# Side-chain swaps in a nanobody against a trafficking protein subunit

A protein surface that mixes exposed hydrocarbon with charged groups poses a chemical problem: a binder must cover the oily patches without stripping water from charges it cannot pair. The site studied here, formed by helices and loops of a crustacean trafficking protein particle complex subunit 2-like protein, is such a surface. All structures and binding outcomes below are computed, not measured.

Target sequence: MALCVGVISSKNEPLIISCKNKEEELNFQYMLHTSLDFIDGKLSSATKASDARDLYLGLLNSNEDAKIFGYVTNTGVKFMIIISAFDTSIREIDIRAMFRSLHSSYINLASNPFYIPGNAIASKKFIAILDRMVNQSVI

Starting nanobody (VHH): QVQLVETGGGLVQPGGSLRLSCTASGFRVIFFTMTWYRQAPGKQRELVAVISGLDDTTNYTDSVRGRFTISRDNTKNMVYLQMNSLKPEDTAVYYCNVEDYDSWGQGTQVTVSS

This is the structural model for those sequences.
């Protein structure tokens, strides 16, 4: 379903990145990195649309092969999801649900007293959740 | 077109078990909070069980906790409600729901009586 999912700290440092295909990992990491500028642009210009109830930023960028969508938590943690441009089965409401479920899972991780926000994510449970997002495609 | 279809209801004696199934089409259940509700005649629809998208966190109304189990099969795009130790008070029409699409199934009747 997702080609790649990125969780980025408020300081724009990657906390975890999960990609479906290793062969495309460097390309998607570049797309995530360059899309941070589009997040900053959306945050600067969309005060009402980015209020506490709608953290979803929408489409950040696209090319012939992929679309990348963004979401920012109230604490400045950024989520990005890359979808194939050829996947016609995924609607905006599905992407919003993906982000909302990912955010809920991150909150559960962040409630762990041994997790230090801003540190790379090593939780096996959270890693498995991201792997489910990138491997939930077939059959 | 989003659709939800409940099956598996029926007549059962007190103490018995039933497994309800909700078949979803038009969206992938793995990403959505899925809910079972029930409605007895003359009563308001009440929440029974919830399963969260992705991490499968579950919650239950107090009257069914320990007796009912909600689960999900993401490969088959289905949600289940396993109902054990059934009581006459569990008699109702049971509905599967996905709030994001404001979509409900037609419901399946569960009747618990001797």
């Amino acid at each position: 379903m997702a080609l790649c999912v990125g969780v980025i700290s408020s300081k724009n440092e990657p906390l975890i990145i999960s990609c479906k295909n290793k062969e495309e990992e460097l390309n998607f990491q570049y797309m995530l990195h360059t899309s941070l500028d589009f997040i900053d642009g959306k945050l600067s210009s969309a005060t009402k649309a980015s209020d506490a109830r709608d953290l979803y930023l929408g489409l950040l960028n696209s090319n012939e092969d992929a679309k990348i969508f963004g979401y920012v938590t109230n604490t400045g943690v950024k989520f990005m999801i890359i979808i194939s441009a050829f996947d016609t089965s995924i609607r905006e409401i599905d992407i919003r649900a993906m982000f909302r479920s990912l955010h809920s899972s991150y909150i559960n991780l962040a409630s762990n007293p041994f997790y230090i926000p801003g540190n790379a994510i090593a939780s096996k449970k959270f890693i498995a959740i991201l792997d489910r997002m990138v491997n939930q495609s077939v059959i | 077109q989003v659709q939800l279809v409940e099956t598996g209801g029926g007549l059962v004696q007190p103490g018995g078990s039933l497994r309800l199934s909700c078949t979803a089409s038009g969206f992938r259940v793995i990403f959505f909070t899925m809910t079972w509700y029930r409605q007895a005649p003359g009563k308001q629809r009440e929440l029974v069980a919830v399963i969260s998208g992705l991490d499968d966190t579950t919650n239950y109304t107090d009257s069914v906790r320990g007796r009912f189990t909600i689960s999900r099969d993401n490969t088959k795009n289905m949600v289940y409600l396993q109902m054990n130790s059934l009581k006459p008070e569990d008699t109702a029409v049971y509905y599967c729901n996905v709030e994001d699409y404001d979509s409900w199934g037609q419901g399946t009747q569960v009747t618990v009586s001797s």

Numbering is sequential along each chain and follows no antibody scheme. Of the nanobody's three binding loops, CDR1 initially places Phe31 against target Met98 and Met133, CDR2 sets Leu54 against target Ile129 and Met133, and CDR3 rests Tyr101 on target Ile93. Each mutant is made from, and compared with, the parent sequence, meaning the best design so far.

## CDR2 and the neighbouring CDR1 edge

When I30V, G53L and D56L are applied, contact with the target should weaken greatly. The mutant has no reliable pose. Leucine cannot keep binder Asp56's salt bridge to target Arg132, and it may crowd target Ser101 where it replaces glycine, but no single swap can be blamed.

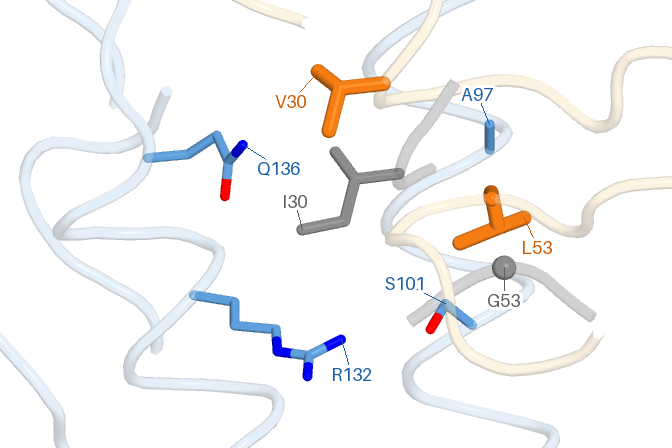
I30V and G53L near target Ser101 and Gln136, with old side chains gray, new ones orange and target residues blue. These views use one predicted model apiece and draw its polar contacts as dashes; only those that persist from model to model count as bonds in the text.

The D55L mutant is predicted to outperform the parent sequence, and replaces it. Binder Asp55 hydrogen-bonds to target Asn108 and touches Ile129, whereas leucine lies against target Ser105 and Asn108. Binder Phe31 gains contact with target Ala97 but loses a backbone hydrogen bond to Ser101. Leucine may simply cost less to bury than a carboxylate.

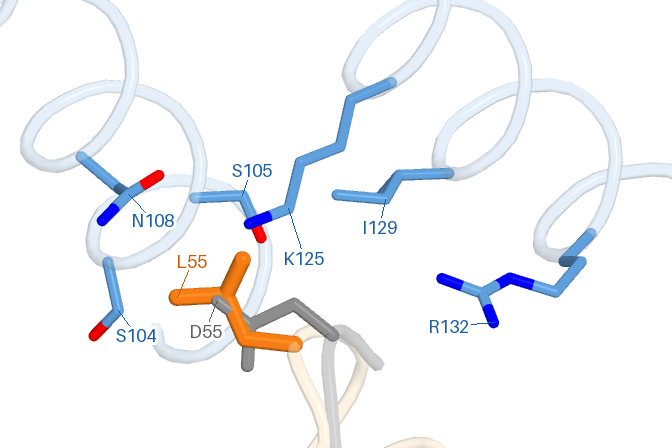
D55L among target Ser105, Asn108 and Ile129.

## Around target Ile93 and Asp94

When R28E and Y101H are modelled, the complex is about as stable as before, and the parent sequence stays. Binder position 28 leaves target Met1 and Ile139 for Ser89, Asp94 and a salt bridge with Arg91. Binder His101, however, loses tyrosine's hydrogen bonds to target Arg91 and Asp94 and makes no lasting contact. Gains and losses may cancel in the shifted pose.

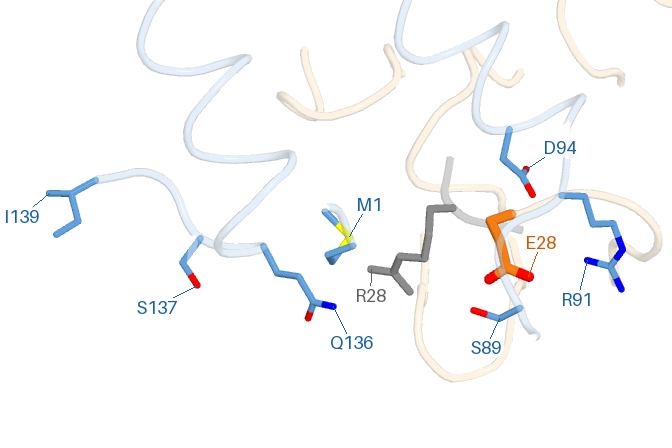
R28E with target Met1, Ser89, Arg91 and Asp94.

For G26H with F27I, predicted binding is worse than for the parent sequence. Binder His26 still hydrogen-bonds to target Arg91, and binder Ile27 reaches target Ile93. Yet the pose moves, and CDR1 loses contacts with target Ala97, Gln136 and Ile139, which may outweigh its gains.

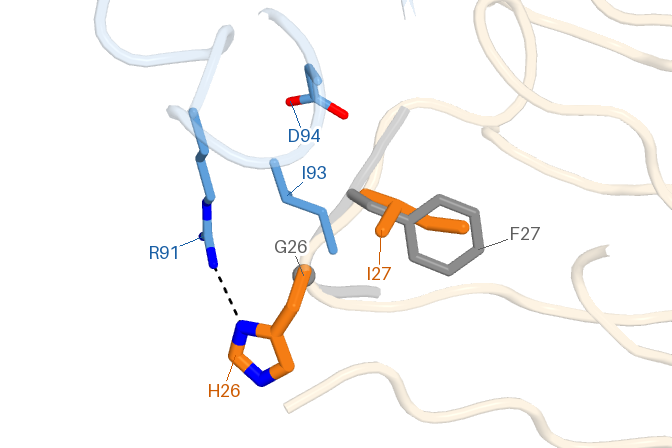
G26H and F27I near target Arg91, Ile93 and Asp94, with the old binder overlaid on the new pose.

With R28E, F32V and Y101G applied, binding should weaken sharply. No dependable pose emerges. In the parent sequence, Phe32 covers target Ile93, Asp94 and Ala97, while binder Tyr101 engages target Arg91, Ile93 and Asp94. Removing both rings plausibly leaves this patch poorly covered.

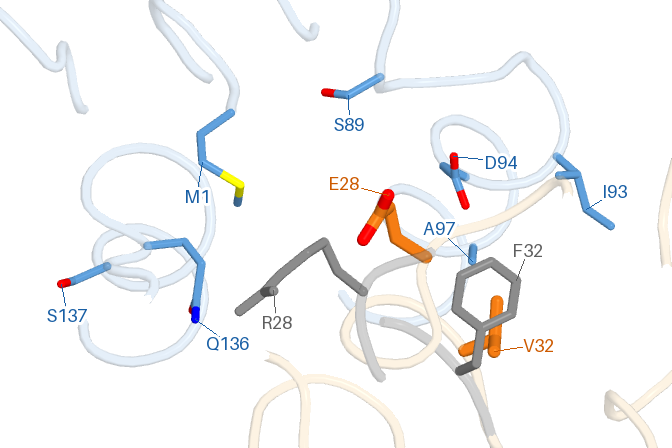
R28E and F32V near target Ser89, Ile93, Asp94 and Ala97.

The mutant carrying F32Y and D56E is expected to underperform the parent sequence. Binder Tyr32 gains a hydrogen bond to target Asp94, and binder Glu56 turns a marginal contact with target Arg132 into a salt bridge. The ring loses contact with target Ile93, however, suggesting that added polar bonds do not repay poorer packing.

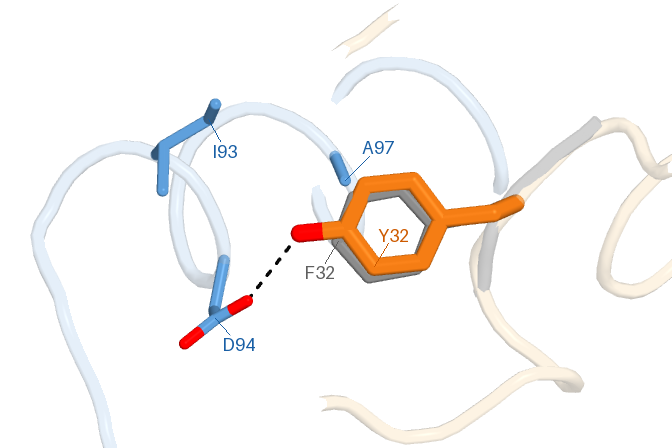
F32Y beside target Ile93, Asp94 and Ala97.

When F32A and L54I are modelled, the complex is strongly destabilized. Binder Ile54 keeps leucine's contacts with target Ile129 and Met133 and its backbone hydrogen bond to Arg132. Binder Ala32 only grazes target Ala97, and the pose shifts. The missing ring is the likelier cause, although the swaps are not separated.

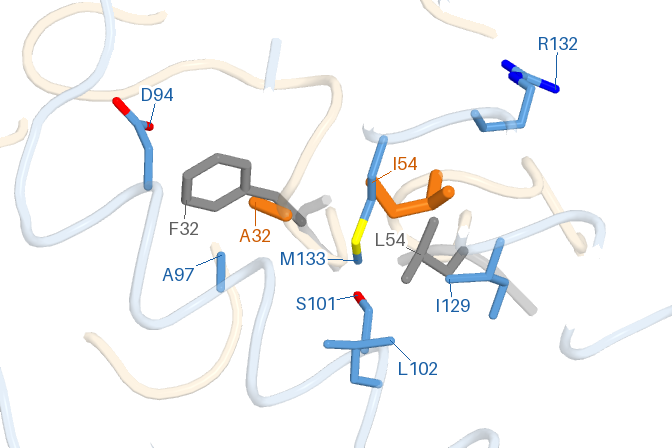
L54I and F32A with target Ala97, Ile129, Arg132 and Met133.

Against the parent sequence, F27M with F32Y is predicted to be far worse. The mutant cannot be placed reliably, so contacts offer no explanation. Binder Phe27 only brushes target Asp94 beforehand, and the recurrence of F32Y casts some suspicion on tyrosine.

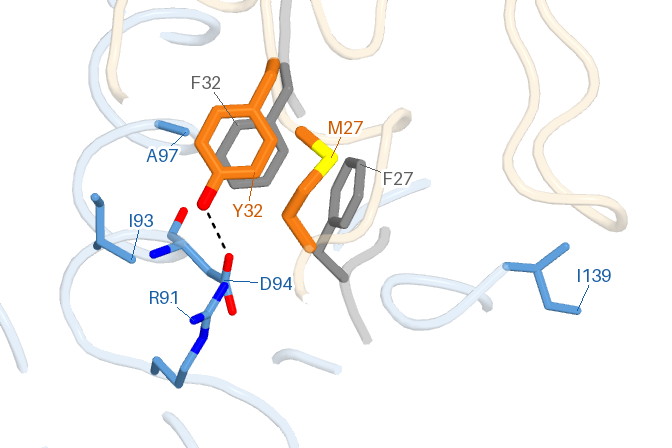
F32Y and F27M near target Arg91, Ile93, Asp94 and Ala97.

When F32H and Y101W are applied, contact with the target should strengthen, and this mutant becomes the parent sequence. Binder His32 retains packing on target Ile93 and Ala97 while adding a hydrogen bond to Asp94. Binder Trp101 keeps contact with target Ile93 but lacks tyrosine's hydrogen bonds. The pose shifts, with binder Arg28 now hydrogen-bonding to target Ser89 and Asp94. A compact polar ring seems suited to this mixed patch, though the gain belongs to the pair.

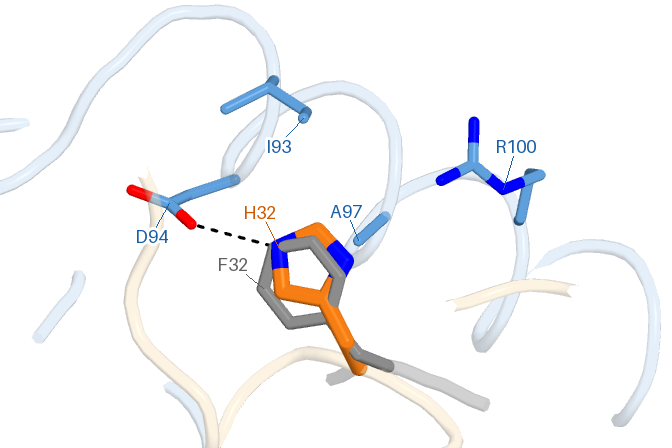
F32H beside target Ile93, Asp94, Ala97 and Arg100.

## CDR1 and its flanking loops

Predicted binding of the R28L, L55D and W101Y mutant roughly parallels that of the parent sequence, which is retained. Binder Leu28 trades a hydrogen bond to target Ser89 for packing on Ser89 and Ile90. Binder Asp55 keeps leucine's current contact with target Ile129 but loses Ala128, and binder Tyr101 still covers target Ile93. Small effects may offset one another.

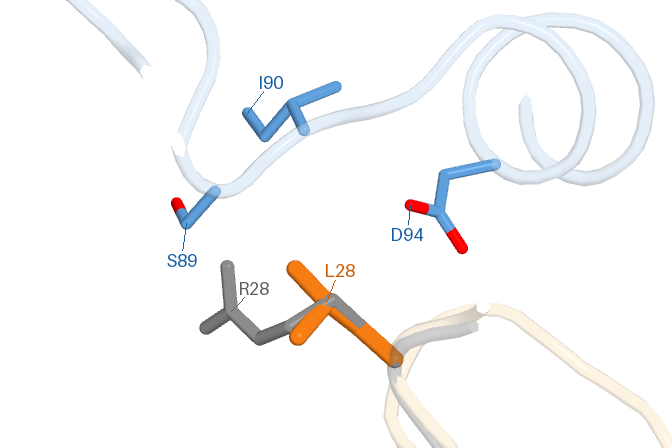
R28L beside target Ser89, Ile90 and Asp94.

When H32Y is modelled alone, the complex is greatly destabilized. No trustworthy pose remains. Because both phenylalanine and histidine are accommodated at binder position 32, tyrosine's extra length may be too much for the space beside target Ile93, Asp94 and Ala97.

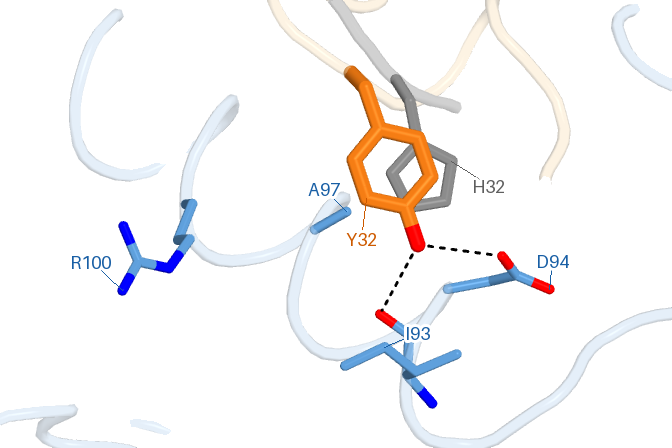
H32Y with target Ile93, Asp94 and Ala97.

For G26W, H32N and L54E, the computed result is far worse than for the parent sequence. Binder Trp26 lies against target Arg91. Binder Asn32 preserves the hydrogen bond to target Asp94 but loses Ile93 and Ala97, while binder Glu54 leaves target Met133 and hydrogen-bonds to Ser104. Lost hydrophobic packing probably contributes, as may repulsion between binder Arg72 and target Arg132, now close together.

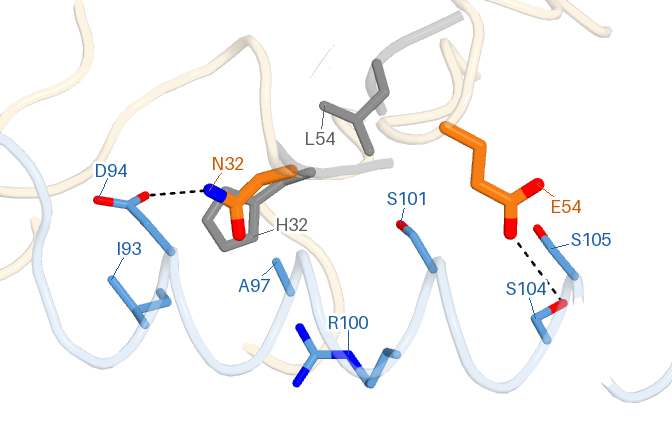
L54E and H32N near target Ile93, Asp94, Ser101 and Ser104.

With R28L alone, binding should persist essentially unchanged, and the swap is not kept. Packing on target Ser89 and Ile90 again replaces the hydrogen bond to Ser89, while the backbone bond to target Asp94 survives. Arginine's charge therefore appears dispensable here.

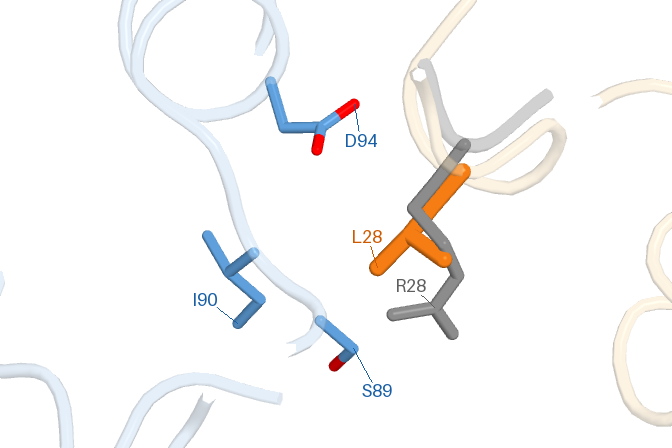
R28L with target Ser89, Ile90 and Asp94.

## CDR3 and the rim of the interface

The T57E, D100G and W101Y mutant is predicted to outperform the parent sequence, and takes its place. Binder Glu57 forms a salt bridge with target Lys125, where threonine has no lasting contact. Binder position 100 makes no stable contact before or after, and binder Tyr101 covers target Ile93 as tryptophan does. The new charge pair is the most visible explanation, but it is not tested alone.

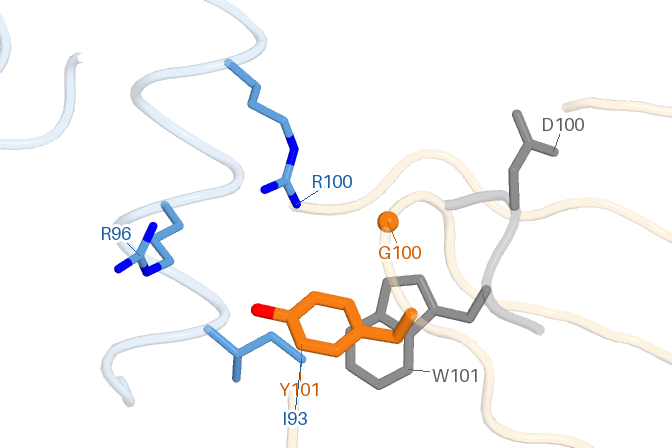
W101Y and D100G near target Ile93, Arg96 and Arg100.

When E99W is modelled, the complex is severely destabilized. Binder Glu99 only skims target Arg100, and tryptophan makes no persistent contact. These contacts do not explain so large a loss; a change in CDR3 shape is one possibility.

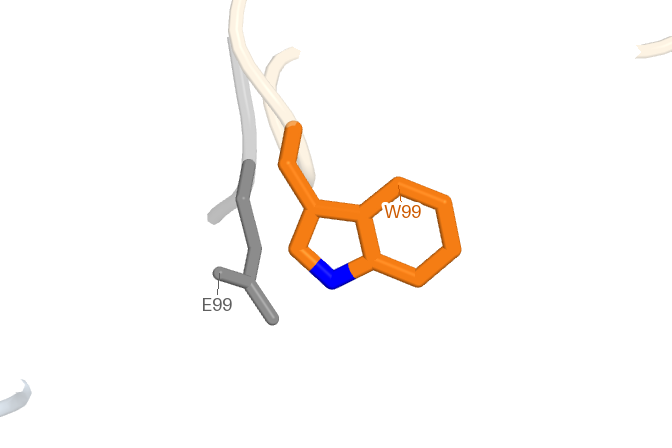
E99W, with no target residue close enough to be drawn.

Relative to the parent sequence, F27R with E57Y is predicted to bind far worse. No reliable pose is found. Tyrosine cannot keep the salt bridge to target Lys125, and arginine introduces a charge where binder Phe27 now rests on target Ile93. Either could be responsible.

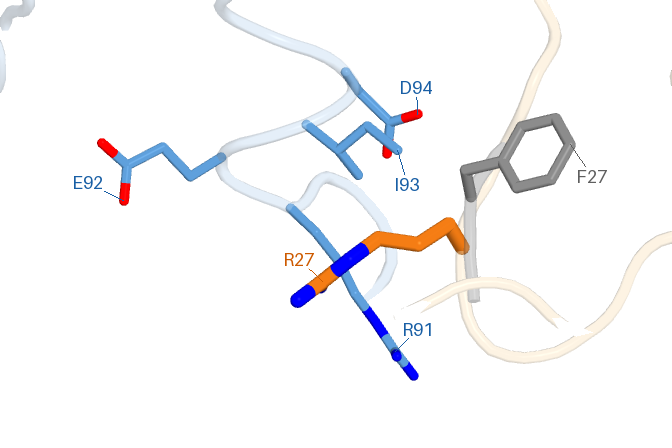
F27R near target Arg91, Glu92, Ile93 and Asp94, with the mutant overlaid on the earlier design's pose.

## What the target wants from a binder

The best design carries F32H, D55L, T57E and D100G, and is predicted to bind far better than the starting nanobody.

Final sequence: QVQLVETGGGLVQPGGSLRLSCTASGFRVIFHTMTWYRQAPGKQRELVAVISGLLDETNYTDSVRGRFTISRDNTKNMVYLQMNSLKPEDTAVYYCNVEGYDSWGQGTQVTVSS

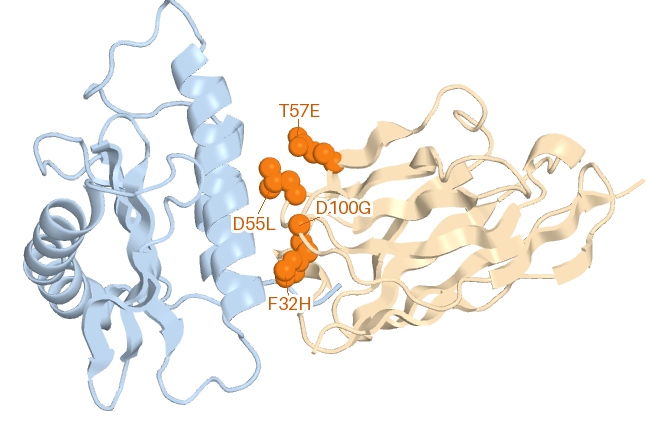
The final complex, with the target pale blue, the binder pale orange and side chains that differ from the start as orange spheres.

The predictions favor rings around target Ile93, supplied by binder Phe27, His32 and either tyrosine or tryptophan at 101. Binder position 32 appears to need a compact ring that packs on target Ile93 and Ala97, ideally also bonding to Asp94. Binder Phe31 covers target Met1, Ile90 and Met98, while binder position 28 accepts arginine or leucine.

In CDR2, the favored design has leucine at 54 against target Met133, leucine at 55 against target Ala128 and Ile129, and glutamate at 57 opposite target Lys125. Leucine's advantage at 55 may depend on context, since one combination restores aspartate without evident cost.

The predictions argue most directly against tyrosine at binder position 32 and tryptophan at 99. Combined swaps also caution against ringless residues at 32 and charges at 27 or 54. Overall, they favor polar bonds that are added with the hydrophobic packing left intact.